Nanobody designs against an AbiV family abortive infection protein

The target is an AbiV family abortive infection protein from Flavobacterium, possibly a single domain of it: MHYLEVDYRASSLNMVIKGLSSSIKEFQRSGEKNKWYDALFFLEDSEHIFGLAFIAFQNYINASIKDLTEQGGKQLQLEHYKHGDILPASGYTNIELIICLANYIKHKEDDNEEFHKHTKRVLSQFNLNTDKQCDITESAVFRGLDILDENWDLIAIKDSVLRWRKSAAAQILGTSDSGF

The starting nanobody, numbered sequentially rather than by an antibody scheme: EVQLVESGGGLVQAGDSLRLSCTASGRTSNLKVMAWFRQAPGKEREFVSVIRWSSGSTDYADSVRGRFSISADSAKNTVYLQMNSLKPEDTAVYYCAVSESSLIDRFLVEYLMDHWGQGTQVTVSS

The predicted pose of the binder on its target:
């Protein structure tokens, strides 16, 4: 087994995503207990938590590409994002969408720059809102979650990212099963 | 440009049954969830039932569970609400609503609805 095939980053990603998922559930329980804590408050609070999950996925994905290739660079990243699952009617992968949602949330409150052209192109292909100012119910975070998992399940999304890591390792390093 | 047409409301006696229909037309290809809400006079609008097209998964408000049944005919873009064992407390305007979001969480579902019908009156007399 090539030593880079061992995914030593997986356990910390698992723990972070478990914690963020628990935080979402805690806000849901607040809505059940407090009449004043309505769904709009929940959406506003949870957007930040889902955003942190996308950023954690982005960090894991980019670090994994660097581990596997021992190189850096935007072009190399873009190439290897394509090892994800192809999403219906788009031609883009779940990994490409996750990266763009992470960029969206990191920069949505930045006064002085538009989103990067690639981020705008990917979000637009999914009919997601590319404006920095929008109603919370139209945020690209929640509409992106609808595409990634119909129940907004961060654990399910994390599992798809871990599957990408295995696919990326196979493509970059070759498989031990291939005998090449 | 989604349009919702509700039908089937009316005046009935307690214990009777009634079936509501809601048909969606226009740009319906992205719709994933259809739901019923109701608003009694002087009260806030409340969730009644929801169905997801892809899986047929459903949920119900506790006040109607076991008495009401939601179903869908995807070929006709139509959702039905079968209301059995009606009570005076069920008197309300019933609204159909649809969403492009796949989520059916009853805490969130009302805020994720993209299009609303104009409502149909259901009156249950004792």
């Amino acid at each position: 087994m090539h030593y880079l095939e061992v995914d030593y980053r997986a356990s910390s990603l698992n723990m972070v995503i478990k914690g963020l998922s628990s935080s979402i559930k805690e806000f849901q329980r607040s809505g059940e207990k407090n009449k004043w804590y309505d769904a709009l408050f929940f959406l506003e609070d949870s957007e930040h938590i889902f955003g942190l999950a996308f950023i954690a996925f982005q960090n894991y994905i980019n670090a994994s590409i660097k581990d596997l290739t021992e190189q850096g660079g935007k072009q190399l990243q873009l190439e290897h994002y394509k090892h994800g699952d192809i999403l219906p009617a788009s031609g883009y992968t779940n990994i490409e969408l996750i990266i763009c949602l992470a960029n969206y949330i990191k920069h949505k409150e930045d006064d002085n720059e538009e989103f990067h052209k690639h981020t705008k192109r990917v979000l637009s292909q999914f009919n997601l809102n590319t404006d920095k100012q929008c109603d919370i119910t139209e945020s690209a975070v929640f509409r992106g979650l609808d595409i990634l998992d119909e129940n907004w399940d961060l654990i399910a999304i994390k599992d798809s990212v871990l599957r990408w890591r295995k696919s990326a390792a196979a493509q970059i390093l070759g498989t031990s099963d291939s005998g090449f | 440009e989604v349009q919702l047409v509700e039908s089937g409301g009316g005046l009935v006696q307690a214990g009777d049954s009634l079936r509501l229909s809601c048909t969606a037309s226009g740009r319906t290809s992205n719709l994933k969830v259809m739901a019923w809400f109701r608003q009694a006079p002087g009260k806030e609008r409340e969730f009644v039932s929801v169905i997801r097209w892809s899986s047929g998964s459903t949920d119900y408000a506790d006040s109607v569970r076991g008495r009401f049944s939601i179903s869908a005919d995807s070929a006709k873009n139509t959702v039905y609400l079968q209301m059995n064992s009606l009570k005076p407390e069920d008197t309300a305007v019933y609204y159909c609503a649809v969403s492009e979001s796949s989520l059916i969480d009853r805490f969130l579902v009302e805020y994720l609805m993209d299009h609303w019908g104009q409502g149909t009156q259901v009156t249950v007399s004792s």

Every structure and every effect on binding described here is computed, not measured.

As a variant of the starting design, which is the initial reference, L112I is a weaker predicted binder. The binder's L112, in CDR3, rests against W152 in a target loop, and with isoleucine the complex cannot be modelled reliably. The two side chains are equally large and similarly greasy, so the position of the branch probably matters.

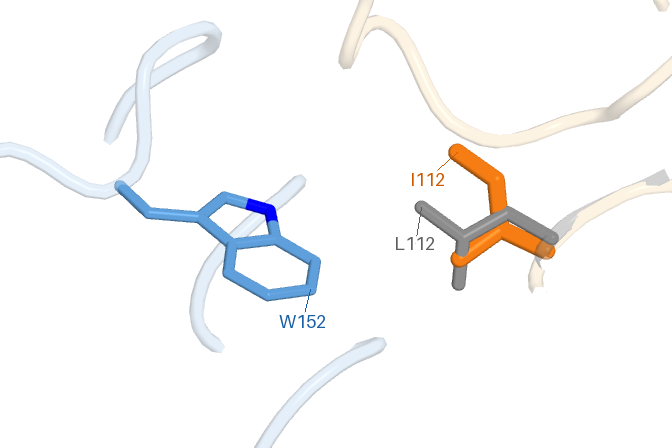
L112I beside target W152, with the old side chain gray, the new one orange and target residues blue. These views use one predicted model apiece and draw its polar contacts as dashes; the description keeps to bonds found in a majority of the models.

For Y111L, also in CDR3, predicted binding is higher. The tyrosine touches A39 and L40 on a target helix. Leucine keeps both and adds the target's L43 and T137, while the binder's S102 gains a hydrogen bond to target D146. A compact aliphatic side chain seems to settle into this largely nonpolar patch better than a flat ring with a hydroxyl. This design becomes the reference.

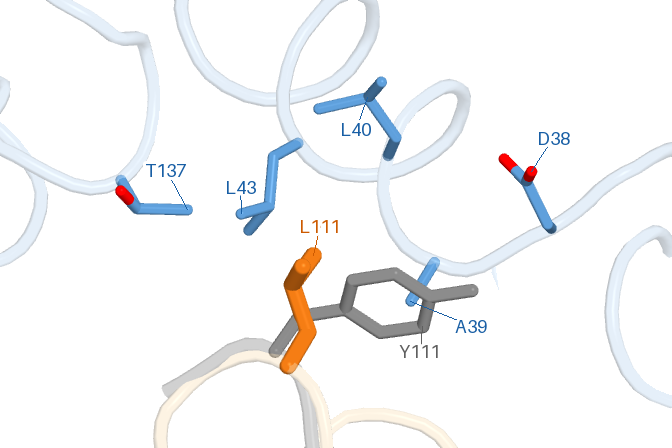
Y111L with target D38, A39, L40, L43 and T137.

Following L108V, the target is expected to be bound better than by the reference. Both leucine and valine at this CDR3 position lie against the target's A39 and F42, so the contacts do not explain the gain, though the shorter side chain may fit more comfortably. The reference now carries Y111L+L108V.

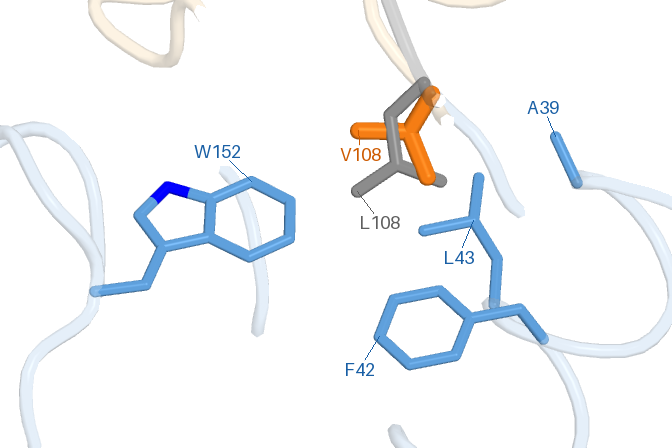
L108V with target A39, F42, L43 and W152.

Per the model, binding after F107V moves sharply downward. The binder's F107, in CDR3, spreads over target G31, D38, A39 and F42, whereas the valine design has no dependable placement. Glycine and alanine leave room on a helix surface for a broad ring, and valine is probably too small to fill it.

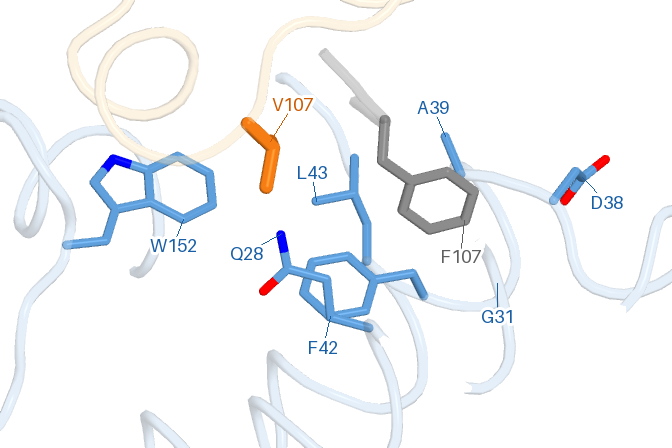
F107V laid onto the earlier design's pose, with target Q28, G31, D38, A39, F42, L43 and W152.

If F107G were made, binding would probably be severely compromised. No side chain remains to cover the target's G31, A39 and F42, and the model is again unsure where the binder sits. Glycine may also loosen the loop, but the loss common to both swaps is the ring.

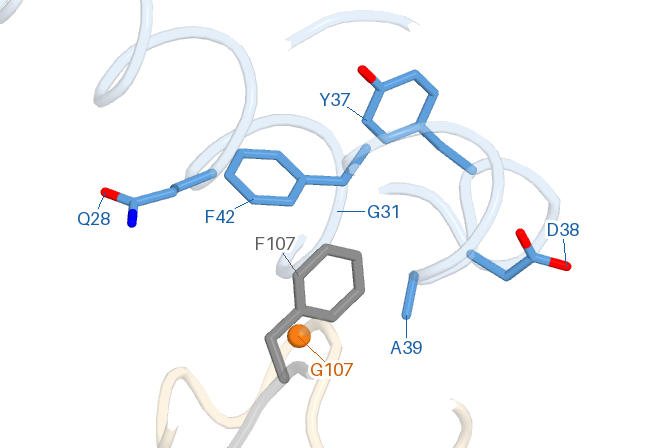
F107G with target Q28, G31, Y37, D38, A39 and F42.

The L103Y design is predicted to be about as effective a binder as the reference. L103, in CDR3, leans on the target's loop residues N151 and W152. Tyrosine preserves that contact and adds a hydrogen bond to target Q28. The new bond brings no clear benefit, perhaps because it only replaces bonds to water, and leucine stays.

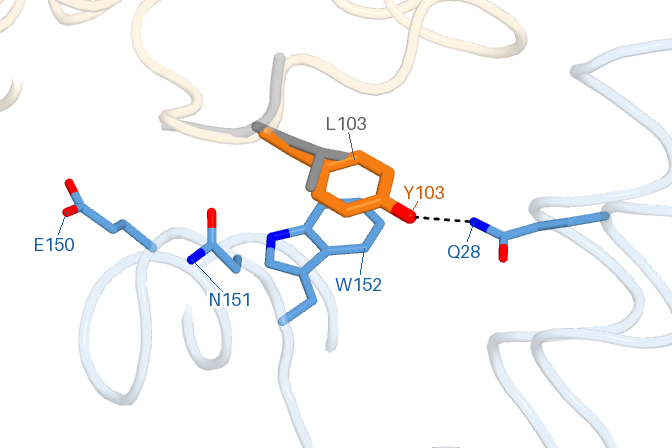
L103Y with target Q28, E150, N151 and W152.

For S101D, computed binding is much lower. The serine, in CDR3, hydrogen bonds to D146 on a target helix, and the aspartate design yields no trustworthy complex. Placing one carboxylate next to another is likely to be repulsive, even with the target's R143 nearby.

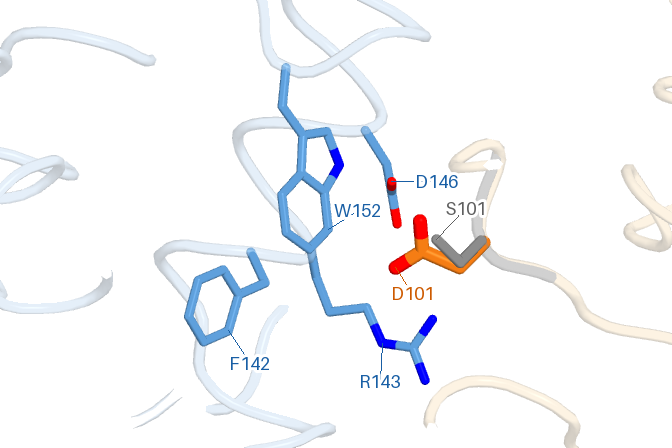
S101D laid onto the earlier design's pose, with target F142, R143, D146 and W152.

With L103G, the model expects the target to be bound far worse than by the reference. The side chain that covers target N151 and W152 is gone, and the binder's position becomes uncertain. Since tyrosine is tolerated here, the requirement looks like bulk more than leucine in particular.

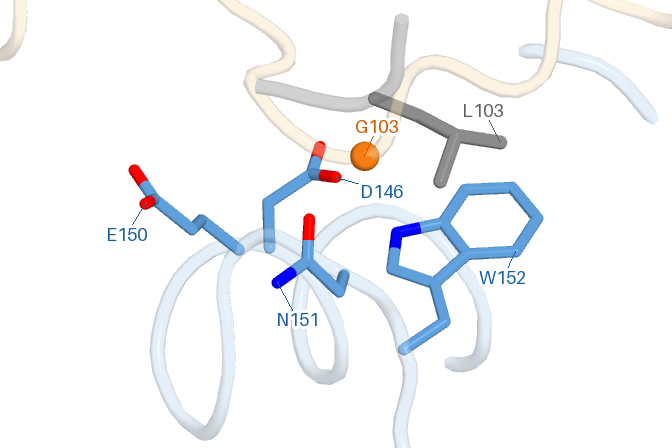
L103G with target D146, E150, N151 and W152.

After L103V, modelled binding moves downward. Valine still touches the target's W152 but no longer N151, and the binder's V108 loses its contact with target A39. Valine falls between glycine and leucine in both size and outcome, which suggests that position 103 needs enough reach to span both loop residues.

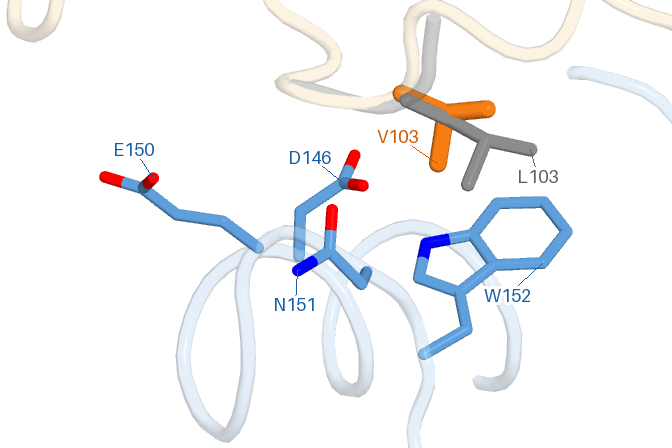
L103V with target D146, E150, N151 and W152.

Making S102G would probably weaken binding. In the reference this CDR3 serine hydrogen bonds to target D146 through its side chain and backbone, and it both lies against target E150 and bonds to that residue's backbone. Glycine only grazes these two acids, and the binder's S54 also loses its bond to E150. The small hydroxyl appears to organize this polar part of the interface.

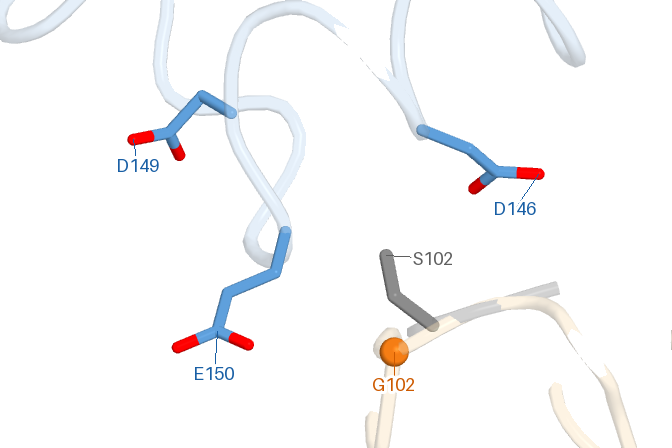
S102G with target D146, D149 and E150.

As a variant of the reference, V108P is a far weaker predicted binder. Valine sits against the target's A39 and F42, while the proline design cannot be placed with confidence. Proline is close to valine in size, so the likelier problem is its restricted backbone and missing amide hydrogen, which could distort CDR3 right beside F107.

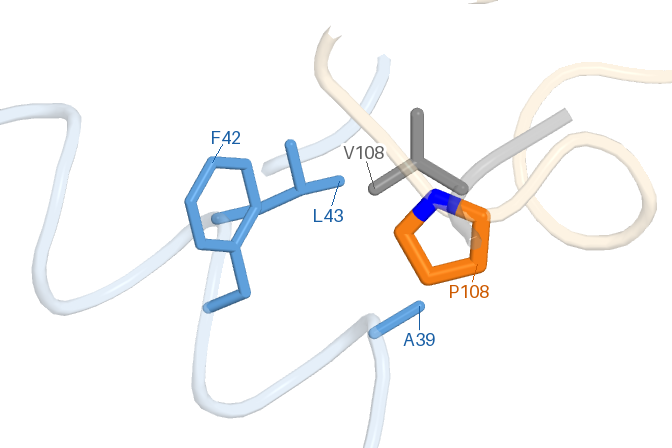
V108P laid onto the earlier design's pose, with target A39, F42 and L43.

For S54N, predicted binding is steady. The serine, in CDR2, donates a hydrogen bond to target E150, and asparagine makes no lasting contact with the target. That bond seems dispensable, and the reference is unchanged.

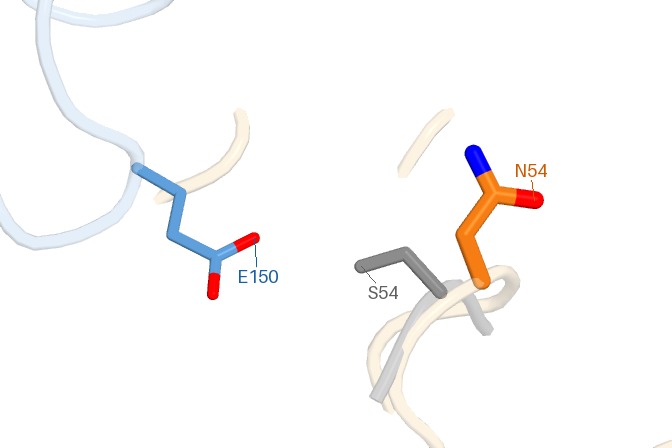
S54N with target E150.

Following S54G, the target should be bound about as well as by the reference, according to the model. The bond to target E150 again disappears at no evident cost, possibly because the binder's R52 already holds that glutamate in a salt bridge. Serine is kept.

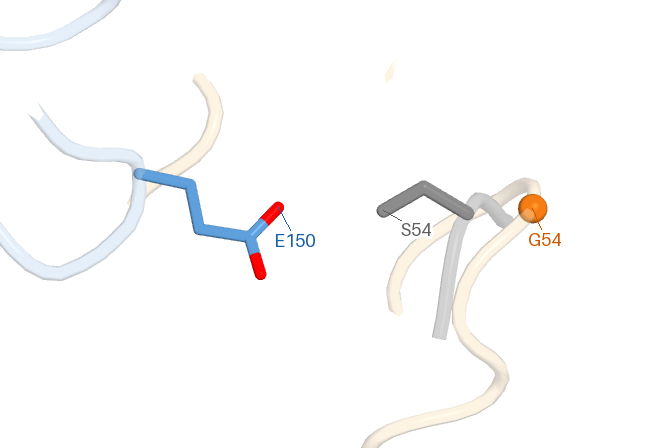
S54G with target E150.

The prediction for L112H moves binding steeply downward. Leucine's contact with target W152 gives way to a complex the model cannot settle. Histidine can stack with tryptophan in other settings, but its flat, polar ring is apparently a poor substitute here.

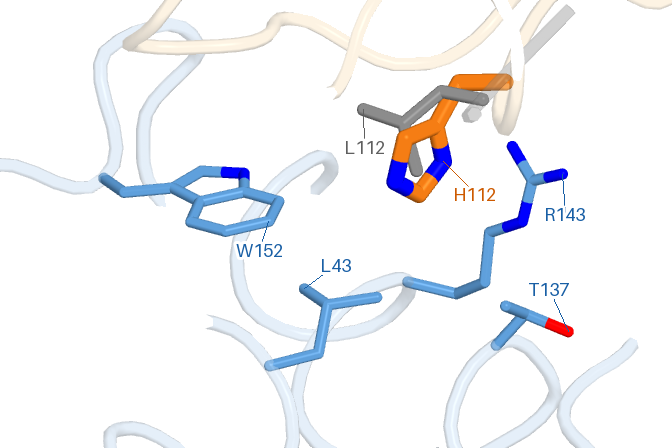
L112H with target L43, T137, R143 and W152.

If D114E were made, binding would probably be essentially untouched. The aspartate, in CDR3, forms a salt bridge with target R143 while lying close to the like-charged E138. Glutamate keeps the bridge and avoids that close approach, and the binder's F107 picks up target Y37. These changes add up to no clear advantage, so aspartate remains.

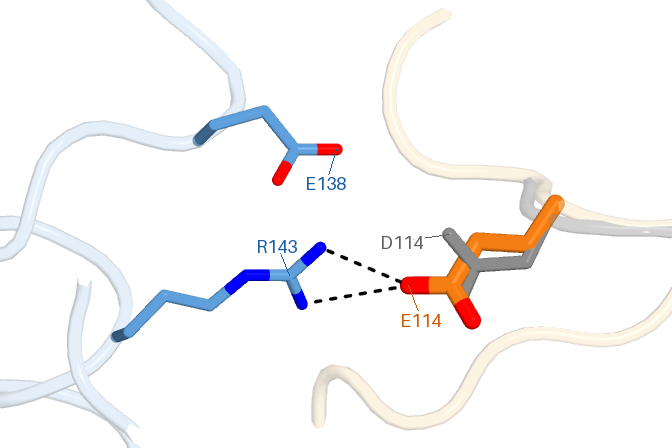
D114E with target E138 and R143.

The L112N design is computed to be a much weaker binder than the reference. Asparagine branches where leucine does but presents a polar amide in place of the methyl groups that meet target W152, and no reliable binding mode emerges. Taken with isoleucine and histidine, this suggests that position 112 depends on both shape and nonpolar character, with polarity the costlier departure.

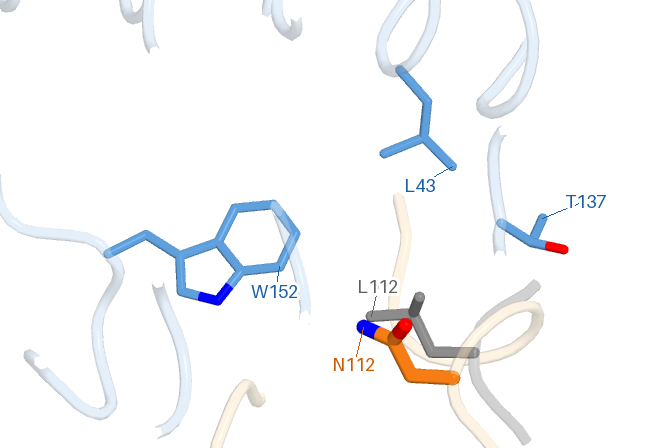
L112N with target L43, T137 and W152.

For S101L, predicted binding is higher. Leucine gives up serine's hydrogen bond to target D146 and instead lies along both R143 and D146. Elsewhere in the binder, K32 in CDR1 gains a salt bridge to D146, and S102 loses its bond to the backbone of target E150. Charged side chains have nonpolar stems, and leucine may profit from covering them while lysine satisfies the acid. That reading also fits the poor showing of aspartate here. The swap joins the reference.

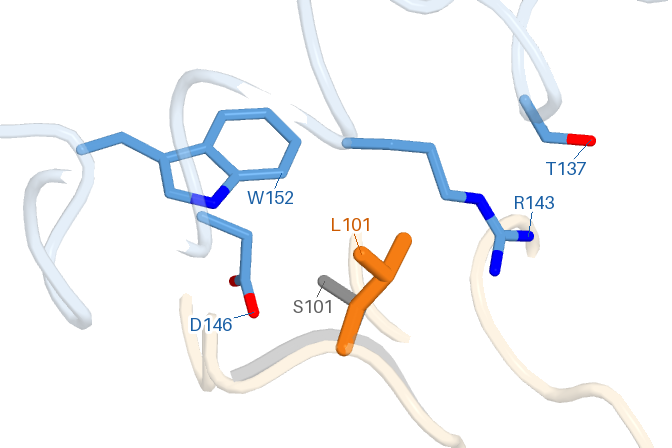
S101L with target T137, R143, D146 and W152.

Following L103Y, now tried with L101 in place, the target is predicted to be bound about as well as by the reference. Like leucine, tyrosine covers target N151 and W152. It again hydrogen bonds to Q28, and this time its backbone bonds to D146 as well. The added polar contacts still give no clear gain, so leucine is retained.

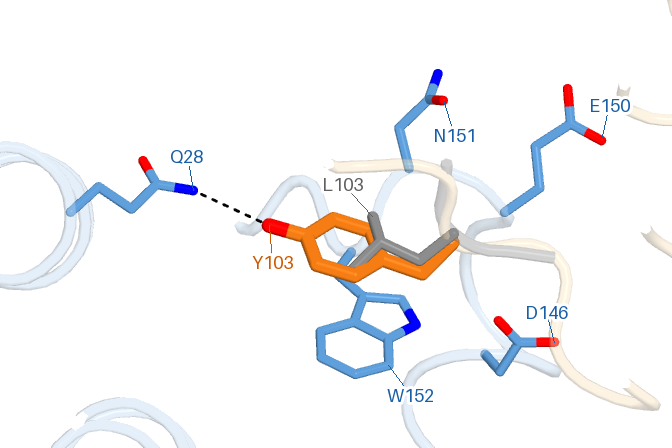
L103Y with target Q28, D146, E150, N151 and W152.

The best design overall is S101L+L108V+Y111L. It is predicted to bind far better than the starting nanobody, and its interface is modelled with confidence.

Its sequence: EVQLVESGGGLVQAGDSLRLSCTASGRTSNLKVMAWFRQAPGKEREFVSVIRWSSGSTDYADSVRGRFSISADSAKNTVYLQMNSLKPEDTAVYYCAVSELSLIDRFVVELLMDHWGQGTQVTVSS

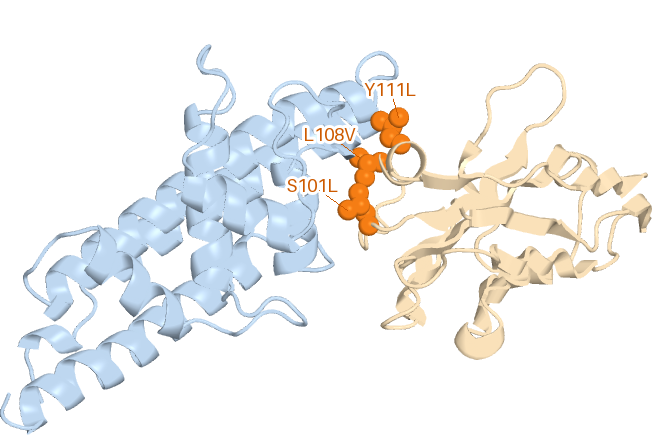
The whole final complex, with the target pale blue, the binder pale orange and the side chains that differ from the start as orange spheres.

The predictions favor a binder whose CDR3 presents closely fitted nonpolar side chains to two parts of the target. On the helical patch around G31, A39, L40, F42 and L43, they favor phenylalanine at binder position 107, valine over leucine at 108, and leucine over tyrosine at 111. Around the target's W152, they favor leucine at 112 and a side chain with the reach of leucine or tyrosine at 103.

Along the target's charged stretch of R143, D146 and E150, the preferred arrangement is leucine at 101 with serine at 102. Either acid serves at 114, opposite R143. The binder's K32, R52 and D105 engage target D146, E150 and Q28 respectively, but none is varied, so their importance is untested. Position 54 is forgiving, accepting serine, asparagine or glycine.

The predictions argue against shrinking 103 or 107, removing the hydroxyl at 102, putting proline at 108, placing an acid at 101 beside the target's D146, and using isoleucine or a polar residue at 112. An extra hydrogen bond is not enough reason to keep a swap, since every predicted gain here comes from choosing a suitable aliphatic side chain in CDR3.